# Nanobody design against a bacterial translation initiation factor

This site on a bacterial translation initiation factor posed a mixed chemical problem. Its helices and loops placed leucines and a tyrosine among charged side chains, so a binder had to cover greasy surface while accommodating polar neighbours.

Target sequence: MVRVGLESKGRGGKKVSVITGLPLSDTEFDTLTTKLKRTCGTGGTHKDGQIEIQGDHREKLMAELQKLGYKPKKTGG

Starting nanobody: DVQLVESGGGSVQAGGSLRLSCAASGRTSSIKVMAWFRQAPGKEREFVVAIRVFFKSASYADSVKGRFTISVDNAKDTVYLQMNSLKPEDTAVYYCAASKLIYLTGQPYDYWGLGTQVTVSS

A model of the two together, with the target as the first chain:
């Protein structure tokens, strides 16, 4: 199940939007992460089967994943 | 509300090449996967290859790996199937198919073309 949540990362407590549950290859993660960073206008990365986008962009991420044909669920983080 | 039209079929000798095209029209933004299937006389329709349009990532049947290559031109809503090193066993009607679902597990195809004949003679 694809989920879009919010986490605090690092000692400064900066917010990071986290997408989990995507069954993608490493190359597909690269492609999607690049698109999502561009859409949100911020930095991000992927590792361990998860995509991280700096800041709280959960609404934009939800919309983009829905446009791609996924059925994501927003979580409180 | 999506139409698929195949072209590029024909006759070729074994070892030859053909390039099939499948043009999509209508509500093409809903298409997440495009695929090729084939059906030889007296046989069941079989999977050849599928591509996830956004990712341009493809999955091939074992029987065509290394010989067939799928590609997509998003600007023209068209997929291509380059078929090299053709064998008589590749003789079939080739059908283009498309799905609104991005998942491949249990995936029905929503739209089908009418097919194009490929004949490979020895």
């Amino acid at each position: 199940m694809v989920r879009v949540g919010l986490e605090s990362k690092g000692r400064g407590g900066k917010k990071v939007s986290v997408i989990t549950g995507l069954p993608l290859s490493d190359t597909e993660f690269d492609t999607l992460t690049t698109k999502l960073k561009r859409t949100c206008g911020t930095g991000g990365t992927h590792k361990d089967g998860q995509i991280e986008i700096q800041g709280d962009h959960r609404e934009k991420l939800m919309a983009e994943l829905q446009k791609l044909g996924y059925k994501p669920k927003k979580t409180g983080g | 509300d999506v139409q698929l039209v195949e072209s590029g079929g024909g006759s070729v000798q074994a070892g030859g090449s053909l390039r099939l095209s499948c043009a999509a029209s209508g509500r093409t933004s809903s298409i997440k996967v495009m695929a090729w299937f084939r059906q030889a006389p007296g046989k069941e329709r079989e999977f050849v290859v599928a591509i996830r349009v956004f990712f341009k990532s493809a999955s091939y049947a074992d029987s065509v790996k290394g010989r067939f290559t799928i590609s997509v031109d998003n600007a023209k809503d068209t997929v291509y199937l380059q078929m090299n090193s053709l064998k008589p066993e590749d003789t079939a009607v080739y059908y283009c198919a498309a799905s609104k679902l991005i998942y491949l597990t249990g995936q029905p195809y929503d739209y089908w073309g009418l097919g194009t004949q490929v004949t490979v003679s020895s």

All structures and binding outcomes here were computed, not measured. Numbering is sequential along each chain, with no antibody scheme applied. Each step was compared with the parent sequence, meaning the best design up to that point.

## The helical face

When the CDR2 swap F54K was applied to the binder, predicted binding went down. F54 had rested against target T31, L32, K35 and L68, whereas the variant could not be placed reliably. Lysine probably covered the leucines poorly, and its charge may have clashed with target K35. The swap was dropped.

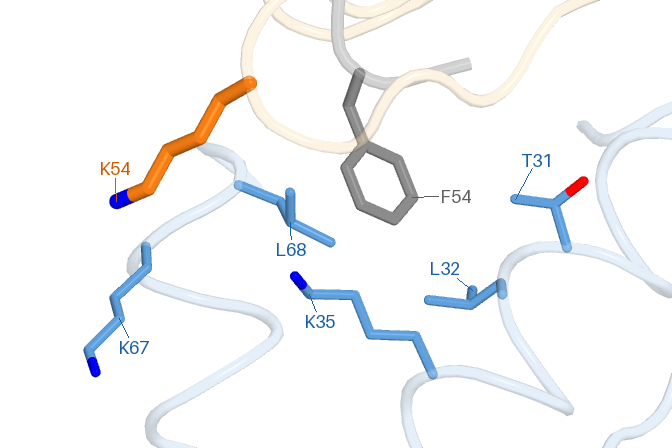
F54K beside target T31, L32, K35 and L68, with the old side chain gray, the new one orange and target residues blue. These views use one predicted model apiece and draw its polar contacts as dashes; a bond that most other predictions lack is treated as absent in the text.

With K32G in CDR1, the result was a predicted loss of binding. Binder K32 had hydrogen-bonded to the backbone of target K67 and leaned on L68. Glycine has no side chain to do either, which may explain why the modelled complex became uncertain. K32 stayed.

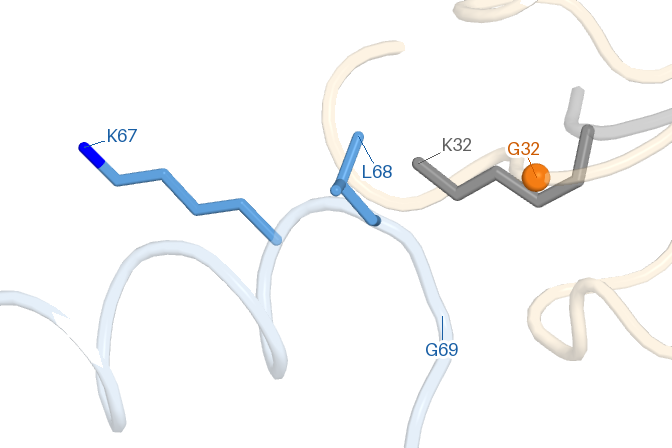
K32G near target K67, L68 and G69.

Given F54I, the model expected diminished binding, and it found no dependable binding mode. Isoleucine is hydrophobic, but smaller than phenylalanine and branched close to the backbone. Greasiness alone was apparently not enough to span the patch from target T31 to L68, and F54 was retained.

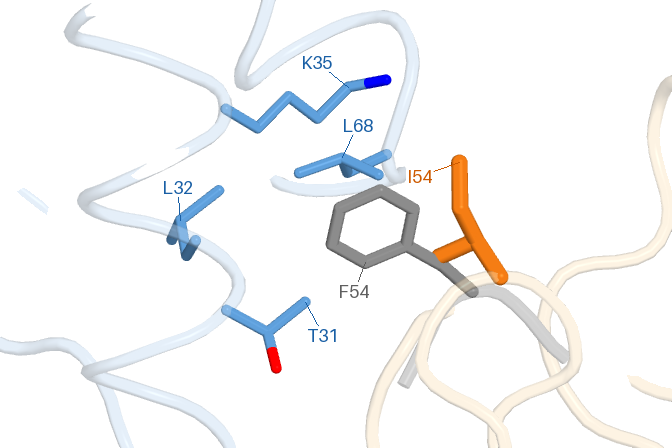
F54I against target T31, L32, K35 and L68.

## CDR2 around target E28 and L32

The takeaway for R52K was that predicted binding improved. Both arginine and lysine formed a salt bridge with target E28, so the contacts did not explain the gain, though the slimmer lysine tip may have fitted more easily. This variant became the parent sequence.

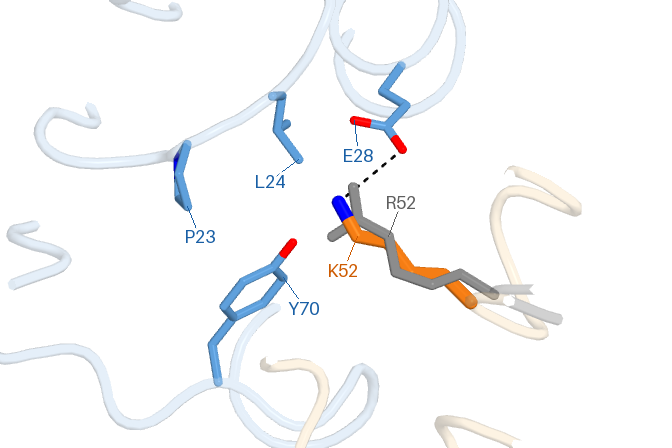
R52K with target P23, L24, E28 and Y70.

The next step was K52N, which sharply lowered predicted affinity relative to the parent sequence. The variant had no trustworthy placement. Short and neutral, asparagine cannot make the salt bridge to target E28, which suggested that this position needed reach and a positive charge. K52 was kept.

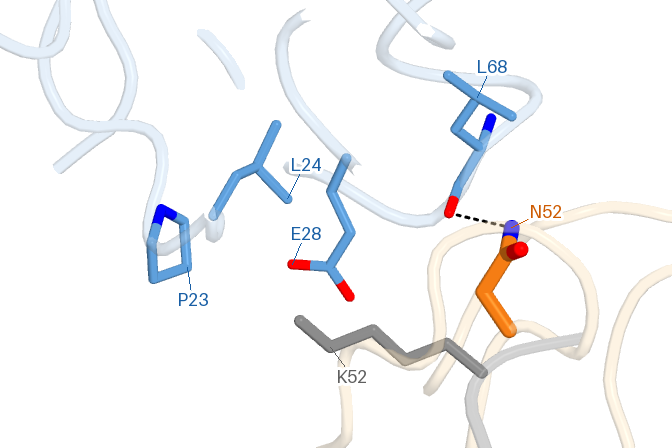
K52N near target P23, L24, E28 and L68.

When F54D was applied, predicted binding fell steeply, and the model could not settle on a complex. Aspartate offers a small charged group where a ring had covered target L32 and L68. Any attraction to target K35 seemingly could not pay for that, and the swap was discarded.

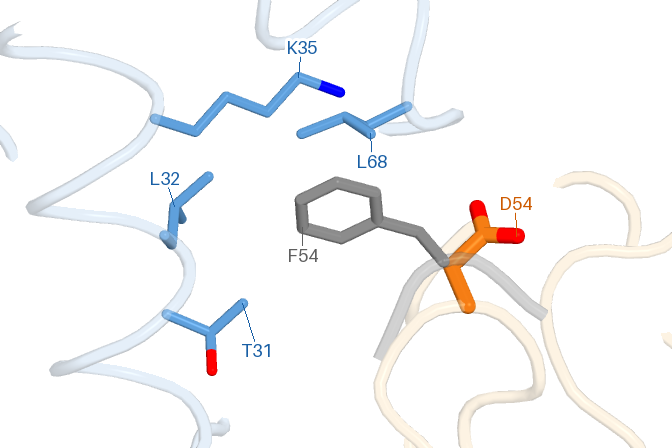
F54D beside target T31, L32, K35 and L68.

## CDR3 and the CDR2 contacts

With L104Q in CDR3, the result was an improvement in predicted binding. Leucine had made no consistent contact. Glutamine lay against target M1, V2 and P23 and hydrogen-bonded to the backbone of G21, a bond that leucine's side chain cannot form. That added reach plausibly accounted for the gain, and Q104 joined the parent sequence.

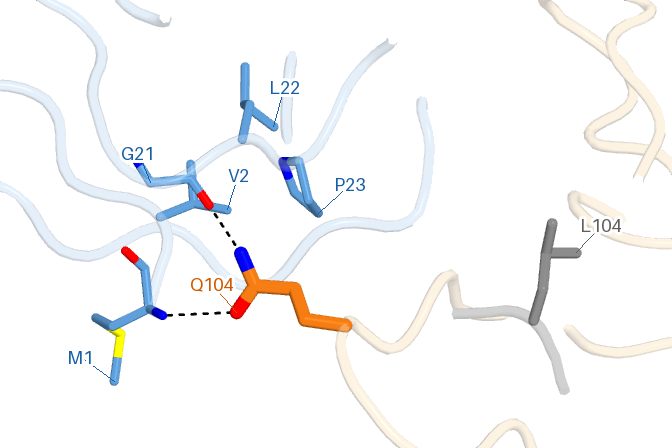
L104Q near target M1, V2, G21 and P23, with the old binder laid onto the new pose.

Given K32V/F55Y/Q104R, the model expected greatly diminished binding and gave no reliable arrangement. Valine could not replace binder K32's hydrogen bond to target K67. Tyrosine added a hydroxyl where F55 had nestled against target L24, E28, T31 and L32, and arginine replaced the amide that had bonded to G21. Any of these could have been responsible, and none was carried forward.

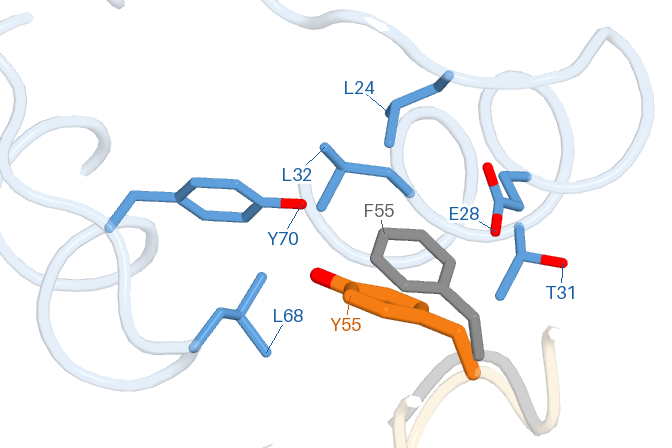
F55Y among target L24, E28, T31 and L32, with the variant laid onto the earlier design's pose.

For F54Y/F55L/L101S, the takeaway was that predicted binding deteriorated badly. The swaps altered both CDR2 rings facing the target helix and shortened binder L101, which had touched target G69 and K71. The variant's position was uncertain. Poorer hydrophobic packing was a plausible cause, but no single swap could be blamed, and the set was dropped.

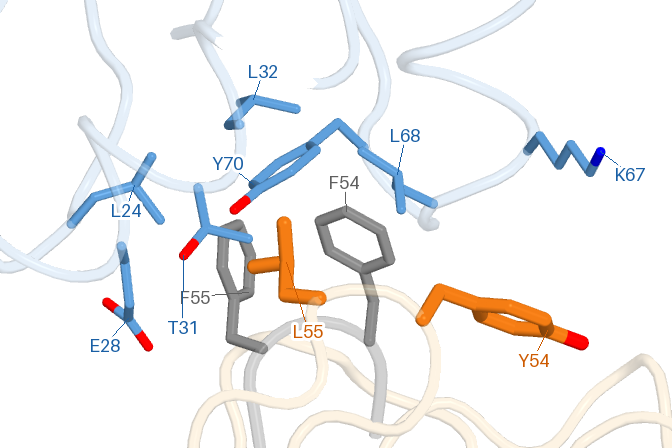
F55L and F54Y near target L24, E28, T31, L32 and L68.

Next came S57G, which left modelled affinity far below that of the parent sequence. Binder S57 had sat against target E28 and hydrogen-bonded to it, while glycine only grazed it. The serine hydroxyl probably helped K52 hold that carboxylate, and glycine may also have loosened the loop. S57 remained.

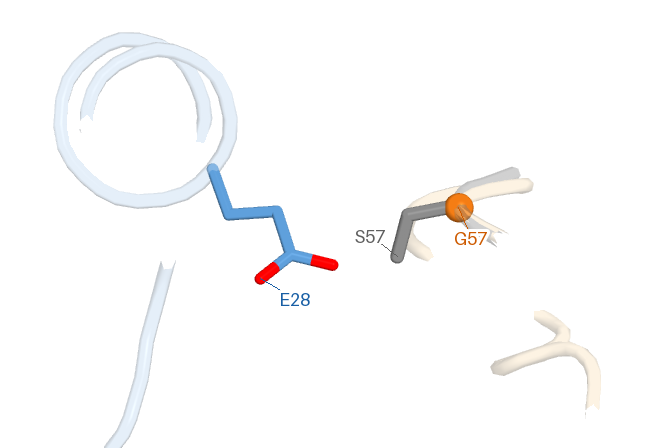
S57G beside target E28.

## Around the target's G69 loop

When V53L/I102M/Q107G was applied, predicted binding went up. Binder positions 53 and 107 made no lasting target contact before or after. M102, like isoleucine, lay against target G69 and Y70 and made a backbone-to-backbone hydrogen bond with G69, while binder L101 lost its contact with G69. These contacts did not explain the gain, and this step could not divide the credit. All three swaps entered the parent sequence.

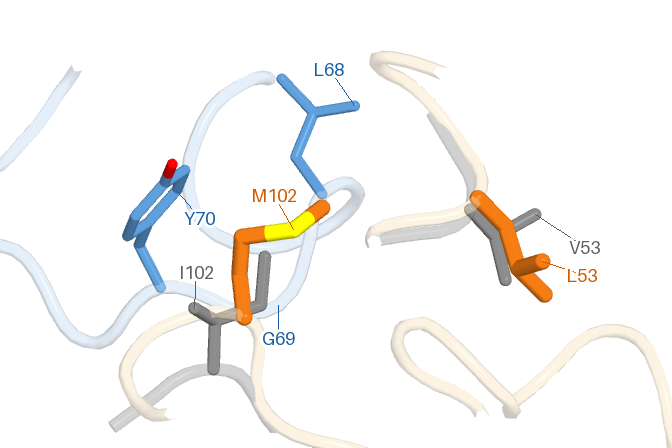
I102M and V53L, shown with target L68, G69 and Y70.

With K100R, the result was essentially no change in predicted binding. Either side chain only brushed target G69, so exchanging one long cation for another at the edge of the interface presumably mattered little. The parent sequence kept K100.

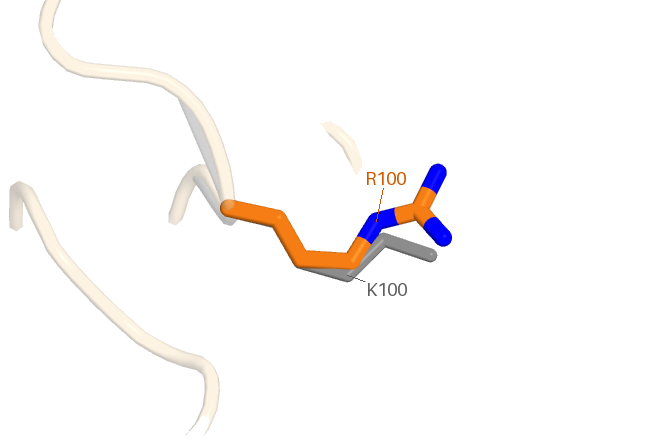
K100R, with no target residue close enough to be drawn.

## The aromatic positions and CDR3

Given F54L, the model expected diminished binding. Leucine still reached target L68 but lost the ring's contacts with T31, L32 and K35. Together with the lysine, isoleucine and aspartate results, this suggested that the patch needed the breadth of an aromatic ring. F54 stayed.

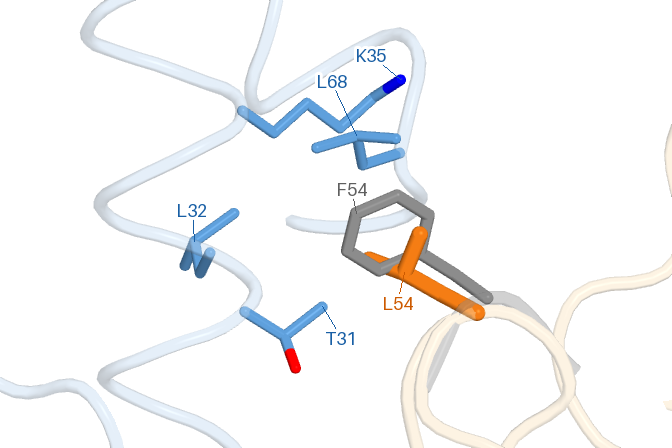
F54L against target T31, L32, K35 and L68.

The takeaway for K52F/F55L/Y103L was a severe deterioration in predicted binding, with no credible docking of the variant. Phenylalanine could not form the salt bridge to target E28, and leucine offered less surface to L24 and L32. Binder Y103, which had touched target Y70 in the starting design, no longer made a stable contact in the parent sequence. The lost charge fitted the K52N result, but the effects were not separated here, and the set was rejected.

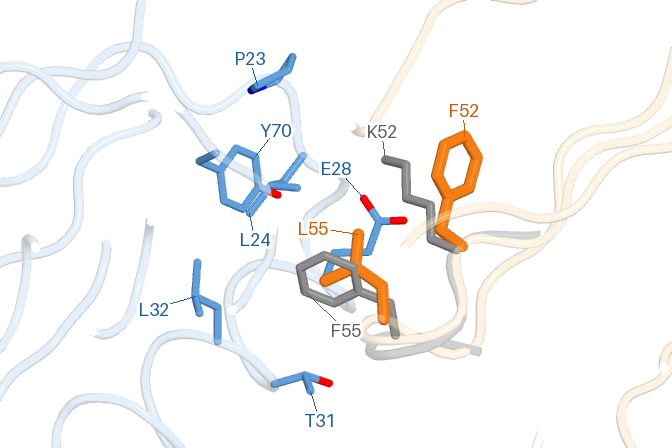
F55L and K52F near target L24, E28, T31 and L32, with the variant laid onto the earlier design's pose.

The reversion M102I lowered predicted affinity relative to the parent sequence. Isoleucine kept the backbone hydrogen bond and the contacts with target G69 and Y70, and binder L101 even regained G69, so the contacts did not account for the loss. This step did isolate a preference for methionine in this background, perhaps because its flexible, unbranched chain settled better on the loop. M102 was retained.

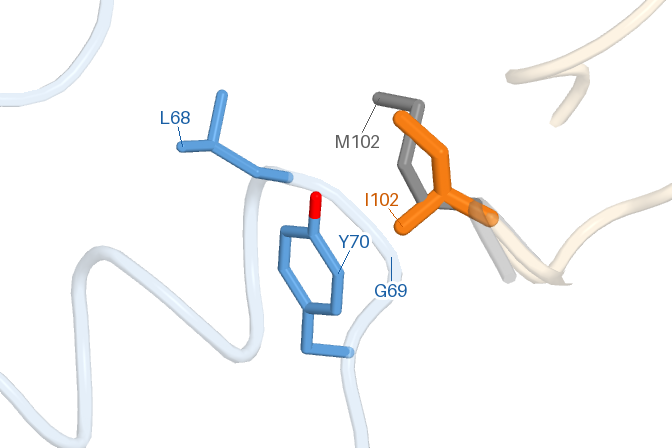
M102I beside target L68, G69 and Y70.

When Y103L was applied alone, predicted binding stayed about flat. Neither residue engaged the target consistently, which suggested that the loss with K52F/F55L/Y103L had come mainly from its CDR2 swaps. The parent sequence was unchanged.

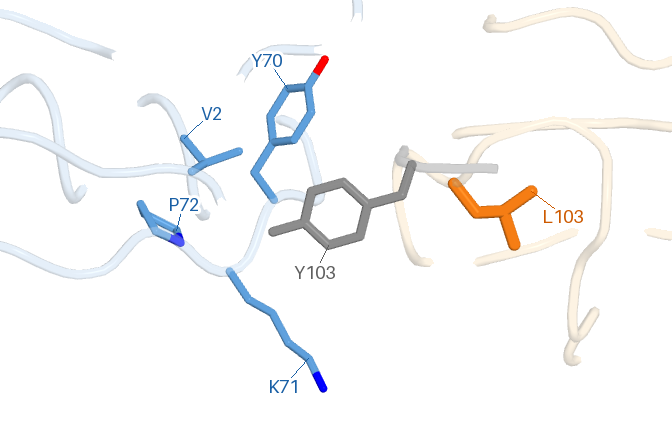
Y103L near target V2, Y70, K71 and P72.

## The resulting interface

The best design carried R52K/V53L/I102M/L104Q/Q107G. It was predicted to bind far better than the starting nanobody, and its interface was modelled with confidence.

Final sequence: DVQLVESGGGSVQAGGSLRLSCAASGRTSSIKVMAWFRQAPGKEREFVVAIKLFFKSASYADSVKGRFTISVDNAKDTVYLQMNSLKPEDTAVYYCAASKLMYQTGGPYDYWGLGTQVTVSS

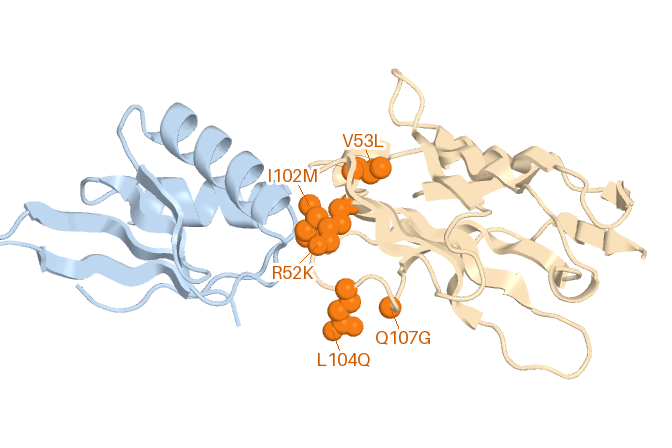
The whole final complex, with the target pale blue, the binder pale orange and side chains that differ from the start as orange spheres.

The predictions favored a binder that held target E28 with both a cation at position 52, lysine over arginine, and a serine hydroxyl at 57. Beside these, they favored phenylalanine at 54 across target T31, L32, K35 and L68. Binder F55 covered target L24 through part of the same helix, though it was only ever swapped in combination. Binder K32 supplied a hydrogen bond to the backbone of target K67.

In CDR3, methionine was favored at 102 against target G69 and Y70, with binder L101 resting on target K71. Glutamine was preferred to leucine at 104, although its contacts did not persist among those of the final model. Positions 100 and 103 tolerated the swaps tried. The predictions argued against charged or aliphatic replacements for F54, a neutral residue at 52, and glycine at 32 or 57.